A binder for this site on the zinc finger Ogr/Delta-type domain-containing protein from Enterobacteriaceae faces a mixed chemical problem. The surface is mostly β-strand, with positively charged arginines set among valines and aromatic rings, so backbone hydrogen bonding, charge and nonpolar packing must be accommodated side by side. The binder here is a 124-residue nanobody.

Target sequence: MSRQIHIFCPECGERSTISKVTYSGVTGATLTCRCNNLDCGHIAVWECEFAHTVKSPMQIFDVTERQITPGRNKVSQFVLSCTNCGRRATITRTARVHDESYVLYVRCSHSDCQHRFVSRLNFKNAVVPGAGVSGRLIQDIIKYLPASERQNVIDALREAGR

Starting nanobody: QVQLQESGGGLVQAGGSLRLSCAASGRTISDLDTGWFRQAPGKEREFVATVLWEIDELVYADFVKGRFTLSRDNAKNMVYLQMNSLKPEDTAVYYCGAEDIDVPYVDLSDLSYWGQGTQVTVSS

Modelled complex:
């Protein structure tokens, strides 16, 4: 079973969940991550890109596309490809450098390749900014207000914000 | 099991240099990711620099701006932080931290092993 990497929310520090992965050839992927802290609500875009080789592969392959192994059944699961052979690679270690940057140690276990390399996972932008405590409080107020009173609250907030 | 001992701190004038040393015992530094952190009075401890030895990756905090340089001496089991062009805002207790390279996850802001710290004071 592939291990998902542990990506922490850059706003509140709680764990996040990968909700979408979009691959860019054999070298890159874009990950959308939702903060597991409901009081935060941050939704972030992260980019994963090949950085450099640590141990050269046993044999050079000329691949430009993923050689994805059939049988994975979750579209949001992040599956890293070997940049040499295109087959599934394994993240053997993750180093969180700071809140917005991770270094991924990656190994291809295929006997004719055995490439060891580094990919970087960097925060790019928020889709939904982290709101913290105040954002959750506002959502709760809207949820629990009678619908007939919501415009009155909206009007009062606009008046205070002037 | 891993013990870290900092040395090399002291008082220096602004613009001066110091070299901090971190001696490791109980393990070889080739089996450890090591880093430097600092804590000024009334502030939280902050990351300064680290080296991820297995991948030859040096990481510095933005405020370093090329002023500090990491190095190591495997034979002496030592890690060094060369600090140049020191400023009064660099005044802090500097800590050496370390983490096993064989653990599958490491947070460089929250390492498992810490030294006692060495005081660096930069006078204006």
């Amino acid at each position: 079973m592939s291990r998902q990497i542990h990506i922490f929310c850059p706003e509140c520090g709680e764990r996040s969940t990968i909700s979408k992965v979009t691959y860019s050839g054999v070298t890159g992927a874009t990950l959308t991550c939702r903060c597991n802290n409901l009081d935060c609500g941050h939704i972030a875009v992260w980019e994963c890109e090949f950085a450099h080789t640590v141990k050269s592969p046993m044999q050079i392959f000329d691949v430009t596309e993923r050689q994805i192994t059939p049988g994975r059944n979750k579209v949001s699961q992040f599956v890293l490809s070997c940049t040499n052979c295109g087959r599934r690679a394994t993240i053997t270690r993750t180093a969180r450098v700071h809140d917005e940057s991770y270094v991924l140690y990656v190994r291809c276990s295929h006997s004719d390749c055995q490439h060891r390399f580094v990919s970087r996972l960097n925060f790019k932008n928020a889709v939904v900014p982290g709101a913290g405590v105040s954002g959750r409080l506002i959502q709760d107020i809207i949820k629990y207000l009678p619908a007939s009173e919501r415009q009155n609250v909206i009007d009062a907030l606009r008046e205070a914000g002037r | 099991q891993v013990q870290l001992q900092e040395s090399g701190g002291g008082l220096v004038q602004a613009g001066g240099s110091l070299r901090l040393s971190c001696a490791a015992s109980g393990r070889t530094i080739s089996d450890l990711d090591t880093g430097w952190f600092r804590q000024a009075p009334g502030k939280e401890r902050e990351f300064v620099a680290t080296v991820l030895w297995e991948i030859d990756e040096l990481v510095y905090a933005d405020f370093v701006k090329g002023r500090f340089t990491l190095s190591r001496d495997n034979a002496k089991n030592m890690v060094y932080l060369q600090m140049n062009s020191l400023k009064p805002e660099d005044t802090a207790v500097y800590y050496c931290g370390a983490e096993d390279i064989d653990v599958p996850y490491v947070d460089l802001s929250d390492l498992s092993y810490w030294g006692q710290g060495t005081q660096v004071t930069v006078s204006s």

All structures and binding effects described here are computed, and none is measured. Numbering is sequential along each chain rather than following an antibody scheme, and replacements always refer to the binder.

In the starting model, the binder's CDR3 loop runs along the target strand from Arg93 to Val97, making backbone hydrogen bonds. CDR2 meets a nonpolar patch that includes target Val54, Tyr105 and Val118. Binder Asp33, Glu57 and Asp107 form salt bridges with target Arg93, Arg120 and Arg96, respectively.

## Variant 1: I55L, Y105W and L108F

According to the prediction, the variant with I55L, Y105W and L108F binds worse than the starting design. Originally, binder Ile55 rests on the nonpolar patch, binder Tyr105 on target Phe8, Thr94 and Arg96, and binder Leu108 on target Arg96 and Val97. The variant has no reliable pose, and the loss cannot be assigned to any one replacement. None is kept.

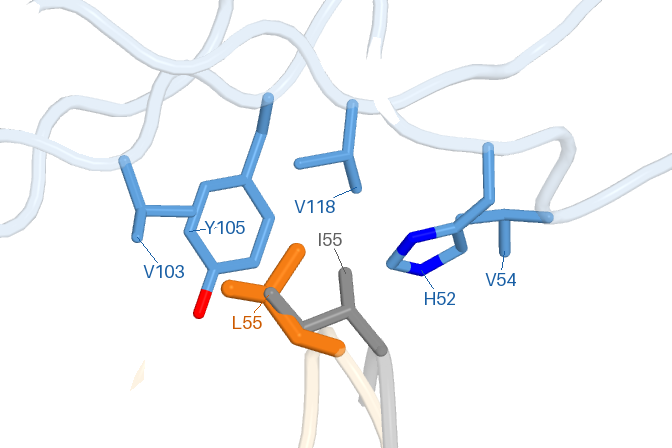
I55L near target Val54, Tyr105 and Val118, with the variant laid onto the earlier design's pose; in the close-ups, the old side chain is gray, the new one orange and target residues blue. In every panel, a dashed line is a polar contact in that particular model; the text counts only contacts that most of the models share.

## Variant 2: E54Q

The E54Q variant is expected to bind better than the starting design. Binder Glu54, in CDR2, only grazes target Val54 and Tyr105, whereas glutamine settles against that tyrosine. A neutral amide of the same length is plausibly easier to place against an aromatic ring than a charged carboxylate, which favors water. This becomes the best design so far.

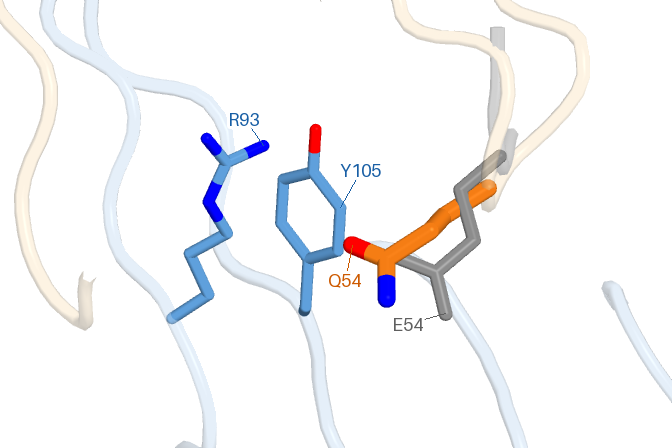
E54Q with target Arg93 and Tyr105.

## Variant 3: Y105R

Introducing Y105R is predicted to lower binding sharply relative to the best design so far. Binder Tyr105, in CDR3, lies against target Phe8, Thr94 and Arg96, and with arginine no dependable pose emerges. Losing the ring and bringing a positive charge near target Arg96 could both contribute. Tyrosine stays.

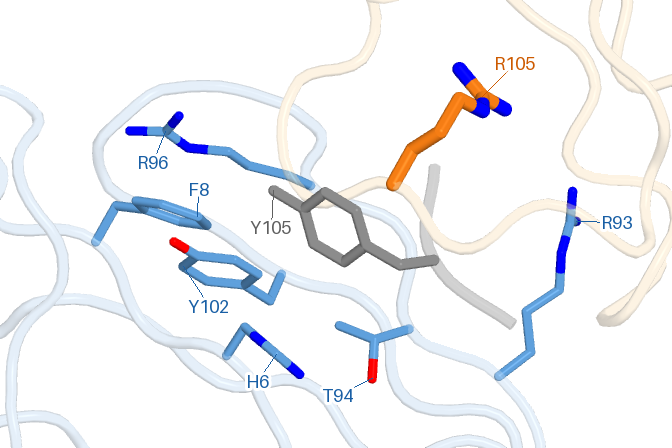
Y105R near target Phe8, Thr94 and Arg96, with the variant laid onto the earlier design's pose.

## Variant 4: L108I

The model has the L108I variant binding better than the best design so far. Like leucine, isoleucine at this CDR3 position makes a backbone hydrogen bond with target Arg96 and touches Val97, though it gives up the packing against Arg96. Elsewhere, binder Val106 gains contact with target Arg93, while binder Leu52 leaves target Val103. This exchange does not clearly explain the gain, but β-branched residues favor extended backbones and may steady the strand pairing. L108I is carried forward.

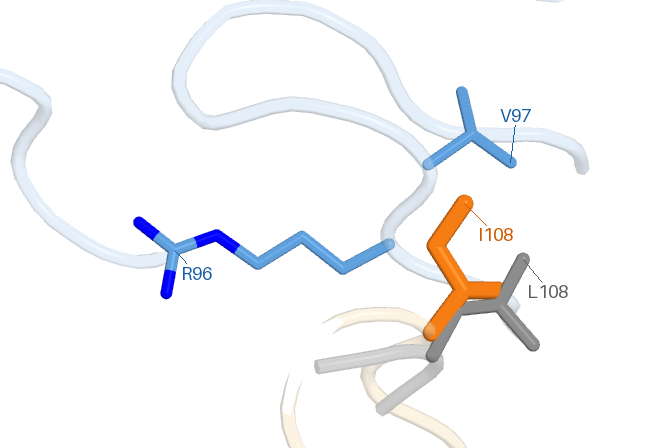
L108I with target Arg96 and Val97.

## Variant 5: Y105F

The Y105F variant is expected to bind far worse than the best design so far. Binder Tyr105 now sits against target His6 as well as Phe8, Thr94 and Arg96, while the phenylalanine variant cannot be placed with confidence. Only the hydroxyl is removed, which suggests that an aromatic ring alone is insufficient among these partly polar neighbors. The replacement is dropped.

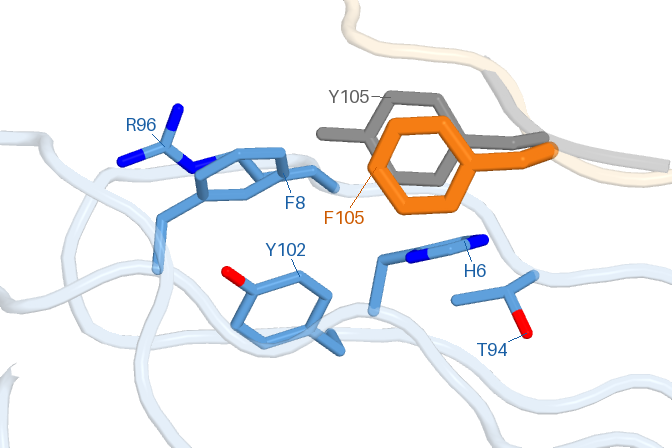
Y105F with target His6, Phe8, Thr94 and Arg96.

## Variant 6: Q54N

Introducing Q54N is predicted to weaken binding greatly. Binder Gln54 leans on target Tyr105 in the best design so far, but the asparagine variant has no well-defined pose. Asparagine keeps the amide and is one methylene shorter, so reach may matter here along with neutrality. Glutamine is retained.

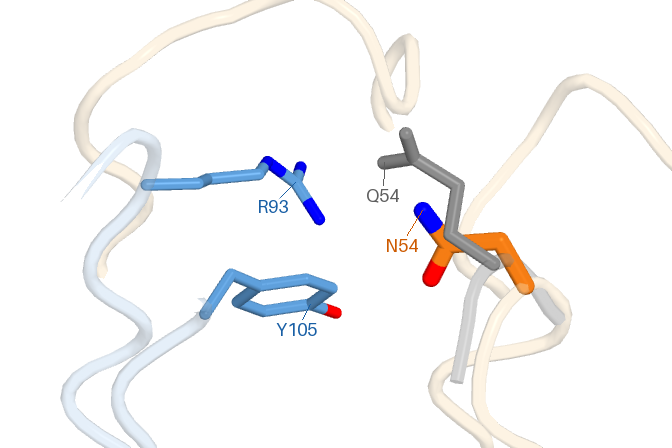
Q54N with target Arg93 and Tyr105.

## Variant 7: T28S, D100S and S109W

According to the prediction, the variant with T28S, D100S and S109W binds better than the best design so far. Binder position 28, in CDR1, makes no lasting target contact with either residue, and Ser100 preserves the backbone hydrogen bond from Asp100 to target Arg93. The visible change is in CDR3 at position 109, where serine has no stable partner and tryptophan spreads across target Arg96, Val97 and His98. That added surface is a plausible source of the gain, although this variant cannot separate the replacements. All three are carried forward.

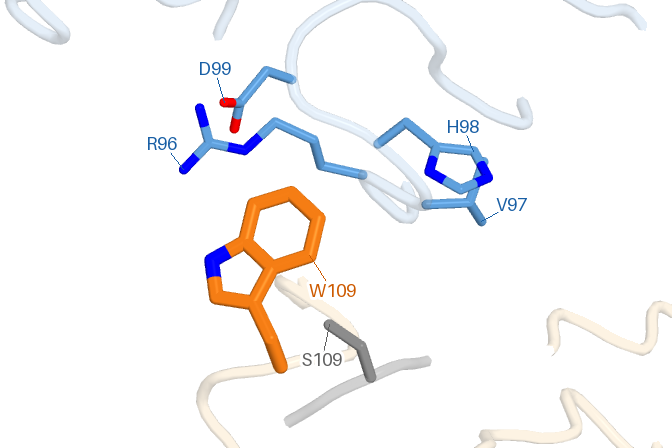
S109W with target Arg96, Val97, His98 and Asp99.

## Variant 8: D107E

The D107E variant is expected to bind about as well as the best design so far. Aspartate and glutamate at this CDR3 position both lie against target Arg96 and form a salt bridge with it. The flexible arginine can apparently accommodate either length. Asp107 stays.

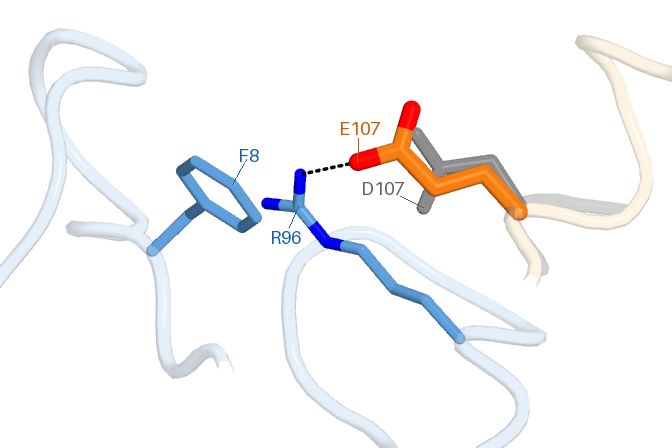
D107E with target Phe8 and Arg96.

## Variant 9: I101Y, P104S and D107W

Introducing I101Y, P104S and D107W leaves predicted binding about level with the best design so far. Binder Tyr101 keeps the backbone hydrogen bond to target Arg93 but loses isoleucine's packing there. Binder Ser104 pairs with the backbone of target Thr94, as proline does.

Binder Trp107 gives up the salt bridge and covers target Arg96, Val97 and His98, which binder Trp109 no longer touches. Binder Leu52 also gains contact with target Val97 and Val103, and binder Trp53 with target Arg93. One tryptophan seems to substitute for the other on the same surface, which may explain the lack of net gain. None of the replacements is kept.

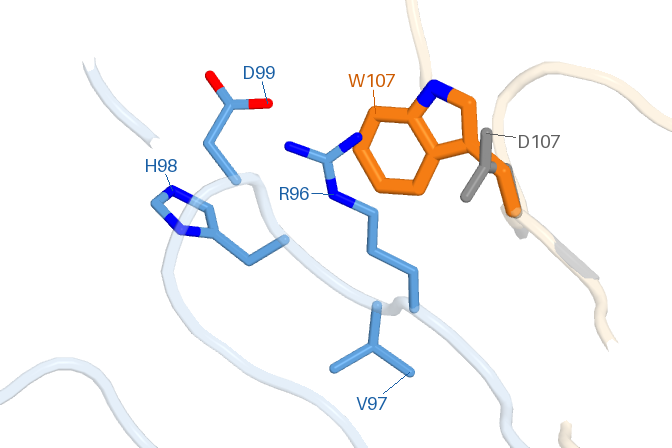
D107W with target Arg96, Val97, His98 and Asp99.

## Variant 10: L52F, I101M and D107N

The model has the variant with L52F, I101M and D107N binding far worse than the best design so far. In CDR2, Phe52 presses against target Ala95, Val97 and Tyr105, which leucine only brushes. Binder Met101 still touches target Arg93 but lacks the backbone hydrogen bond. Binder Asn107 loses the salt bridge and nearly all contact with target Arg96, and binder Trp109 also leaves that arginine. The losses along CDR3 may outweigh the added packing, though individual effects are unresolved. The set is dropped.

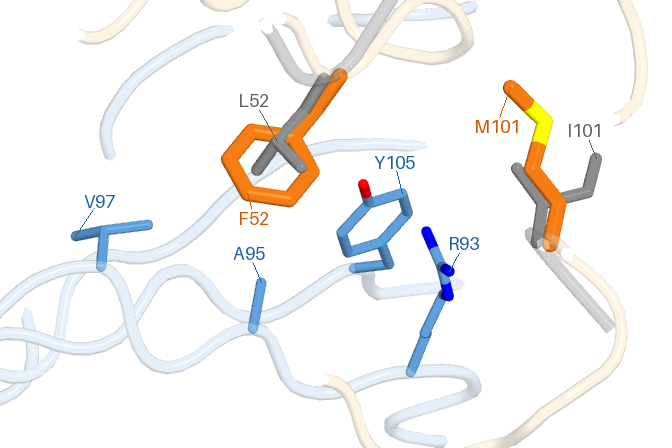
L52F and I101M with target Arg93, Ala95, Val97 and Tyr105.

## Variant 11: E57D, S100I and D107L

The variant with E57D, S100I and D107L is expected to bind far worse than the best design so far. Beforehand, binder Glu57 and Asp107 form salt bridges with target Arg120 and Arg96, and the backbone of binder Ser100 bonds to target Arg93. No reliable pose is obtained afterward. Shortening one acid and removing the other could disturb both charge pairs, but the bulkier residue at 100 may also contribute. None is retained.

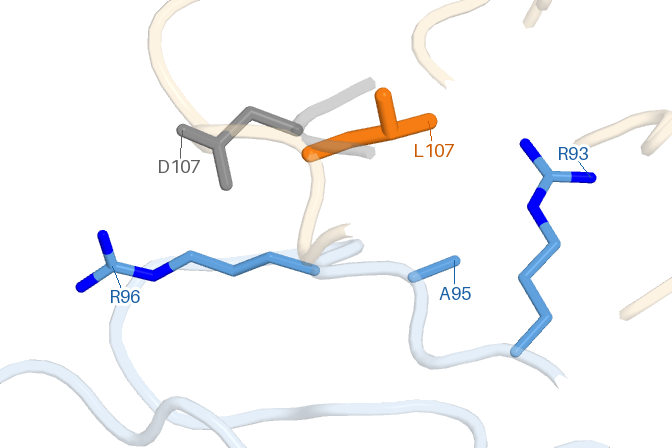
D107L with target Arg93, Ala95 and Arg96.

## Variant 12: Y105N

Introducing Y105N is predicted to lower binding. In the best design so far, binder Tyr105 contacts target His6, Phe8, Thr94 and Tyr102 and hydrogen bonds to Arg96. Asparagine merely skims His6 and Thr94. Binder Gln54 gains contact with the target's own Tyr105, but this does not make up the loss. A small polar side chain appears unable to span the site, and tyrosine stays.

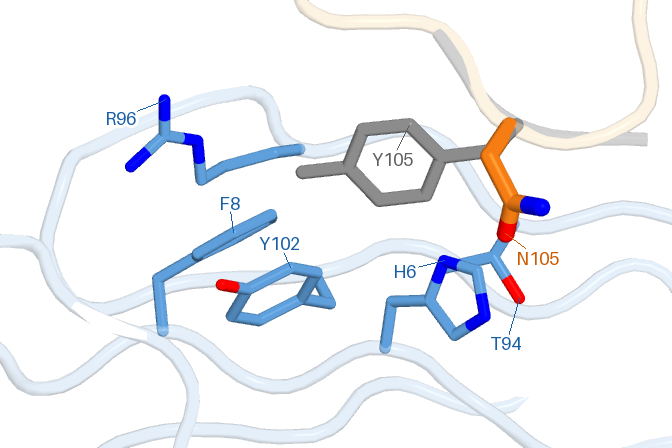
Y105N with target His6, Phe8, Thr94, Arg96 and Tyr102.

## Variant 13: W109E

According to the prediction, the W109E variant binds worse than the best design so far. Binder Trp109 covers target Arg96, Val97 and His98, whereas glutamate holds no steady contact, despite the nearby arginine. Binder Gln54 again picks up target Tyr105. An opposite charge seems a poor substitute for the broad indole ring, and the replacement is dropped.

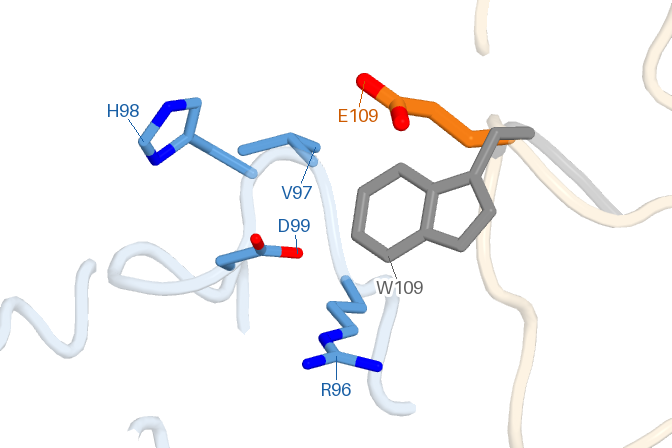
W109E with target Arg96, Val97, His98 and Asp99.

## Variant 14: W109A

The W109A variant is expected to bind worse than the best design so far. Alanine loses tryptophan's hold on target Arg96, Val97 and His98. Because it adds no charge, the result points to lost packing as the cost shared with glutamate, and supports a contribution from tryptophan in variant 7. Trp109 stays.

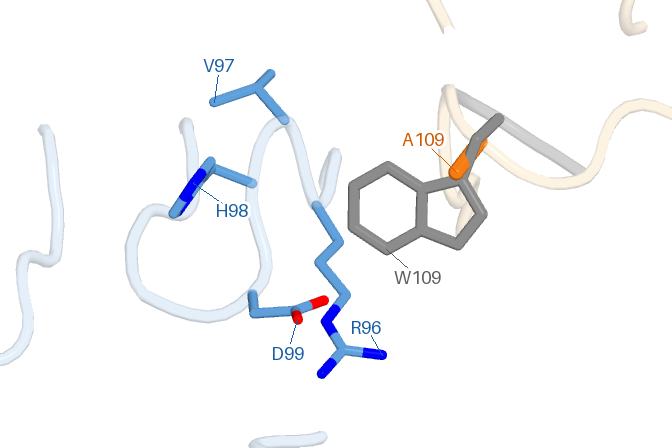
W109A with target Arg96, Val97, His98 and Asp99.

## Variant 15: Y105E

Introducing Y105E is predicted to reduce binding relative to the best design so far. Glutamate touches and hydrogen bonds to target His6, but loses tyrosine's contacts with target Phe8, Thr94, Tyr102 and Arg96. The series suggests that this position needs a ring and a polar tip together, although the contacts do not explain why phenylalanine fares worse than asparagine or glutamate. Tyrosine is retained.

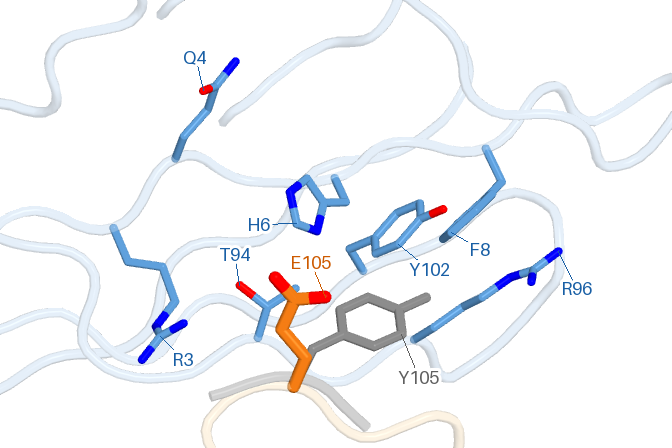
Y105E with target His6, Phe8, Thr94, Arg96 and Tyr102.

## Variant 16: I55L

The model has the I55L variant binding far worse than the best design so far. Binder Ile55 makes a backbone hydrogen bond to target His52 and nestles against target Val54, Tyr105 and Val118. With leucine, no confident placement is found. The two are isomers of similar hydrophobicity, so branching probably matters, through fit or loop conformation. This replacement may also have contributed to the loss in variant 1. Isoleucine stays.

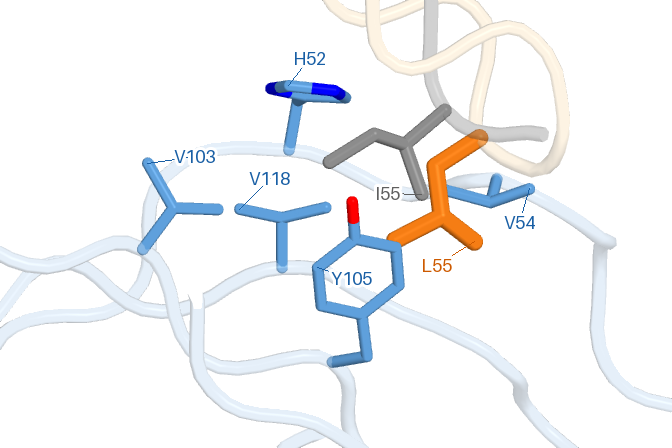
I55L with target His52, Val54, Val103, Tyr105 and Val118.

## Variant 17: S30D, L32Y and I108V

The variant with S30D, L32Y and I108V is expected to bind better than the best design so far. Binder positions 30 and 32, in CDR1, have no persistent target contact before or after. Binder Val108 keeps isoleucine's backbone hydrogen bond with target Arg96 and contact with Val97, and adds packing against Arg96. A smaller β-branched residue may fit more closely, but indirect effects from CDR1 cannot be excluded. All three replacements are kept.

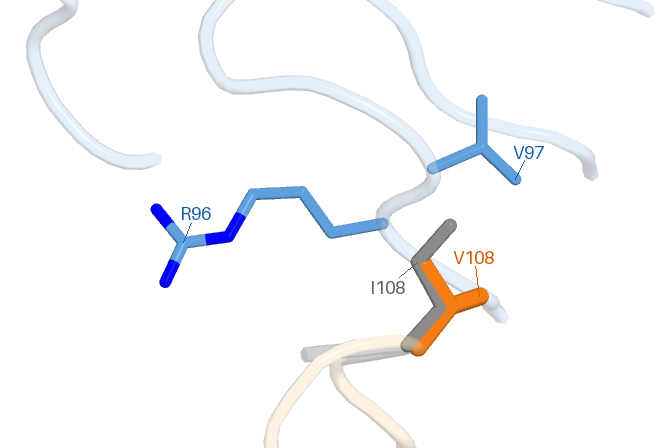
I108V with target Arg96 and Val97.

## What the target asks of a binder

Variant 17 is the best design overall, carrying T28S, S30D, L32Y, E54Q, D100S, L108V and S109W relative to the start. It is predicted to bind far better than the starting design, and its modelled interface is moderately confident.

Final nanobody: QVQLQESGGGLVQAGGSLRLSCAASGRSIDDYDTGWFRQAPGKEREFVATVLWQIDELVYADFVKGRFTLSRDNAKNMVYLQMNSLKPEDTAVYYCGAESIDVPYVDVWDLSYWGQGTQVTVSS

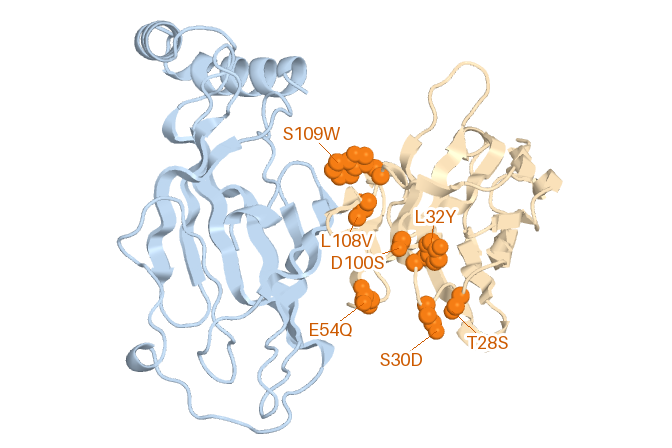
The whole final complex, with the target pale blue, the binder pale orange and side chains that differ from the start as orange spheres.

The predictions favor a CDR3 that follows target Arg93 to Arg96 through backbone hydrogen bonds from binder positions 100, 103, 104, 106 and 108. Along this stretch, the preferred side chains are tyrosine at 105, beside target His6, Phe8, Thr94 and Arg96, a β-branched residue at 108, and tryptophan at 109, over target Arg96, Val97 and His98. In CDR2, they favor glutamine at 54 against target Tyr105 and isoleucine at 55 on the nonpolar patch.

Acids at binder 33, 57 and 107 pair with the target's arginines in the final model. Only 107 is varied alone, and it accepts either acid; one combination also tolerates tryptophan there.

The predictions argue against replacing binder Tyr105, shortening Gln54, changing Ile55 to leucine, or trading Trp109 for a small or acidic residue. Even conservative replacements can carry a large predicted cost at this site, where a hydroxyl, a methylene or the position of a branch appears to matter.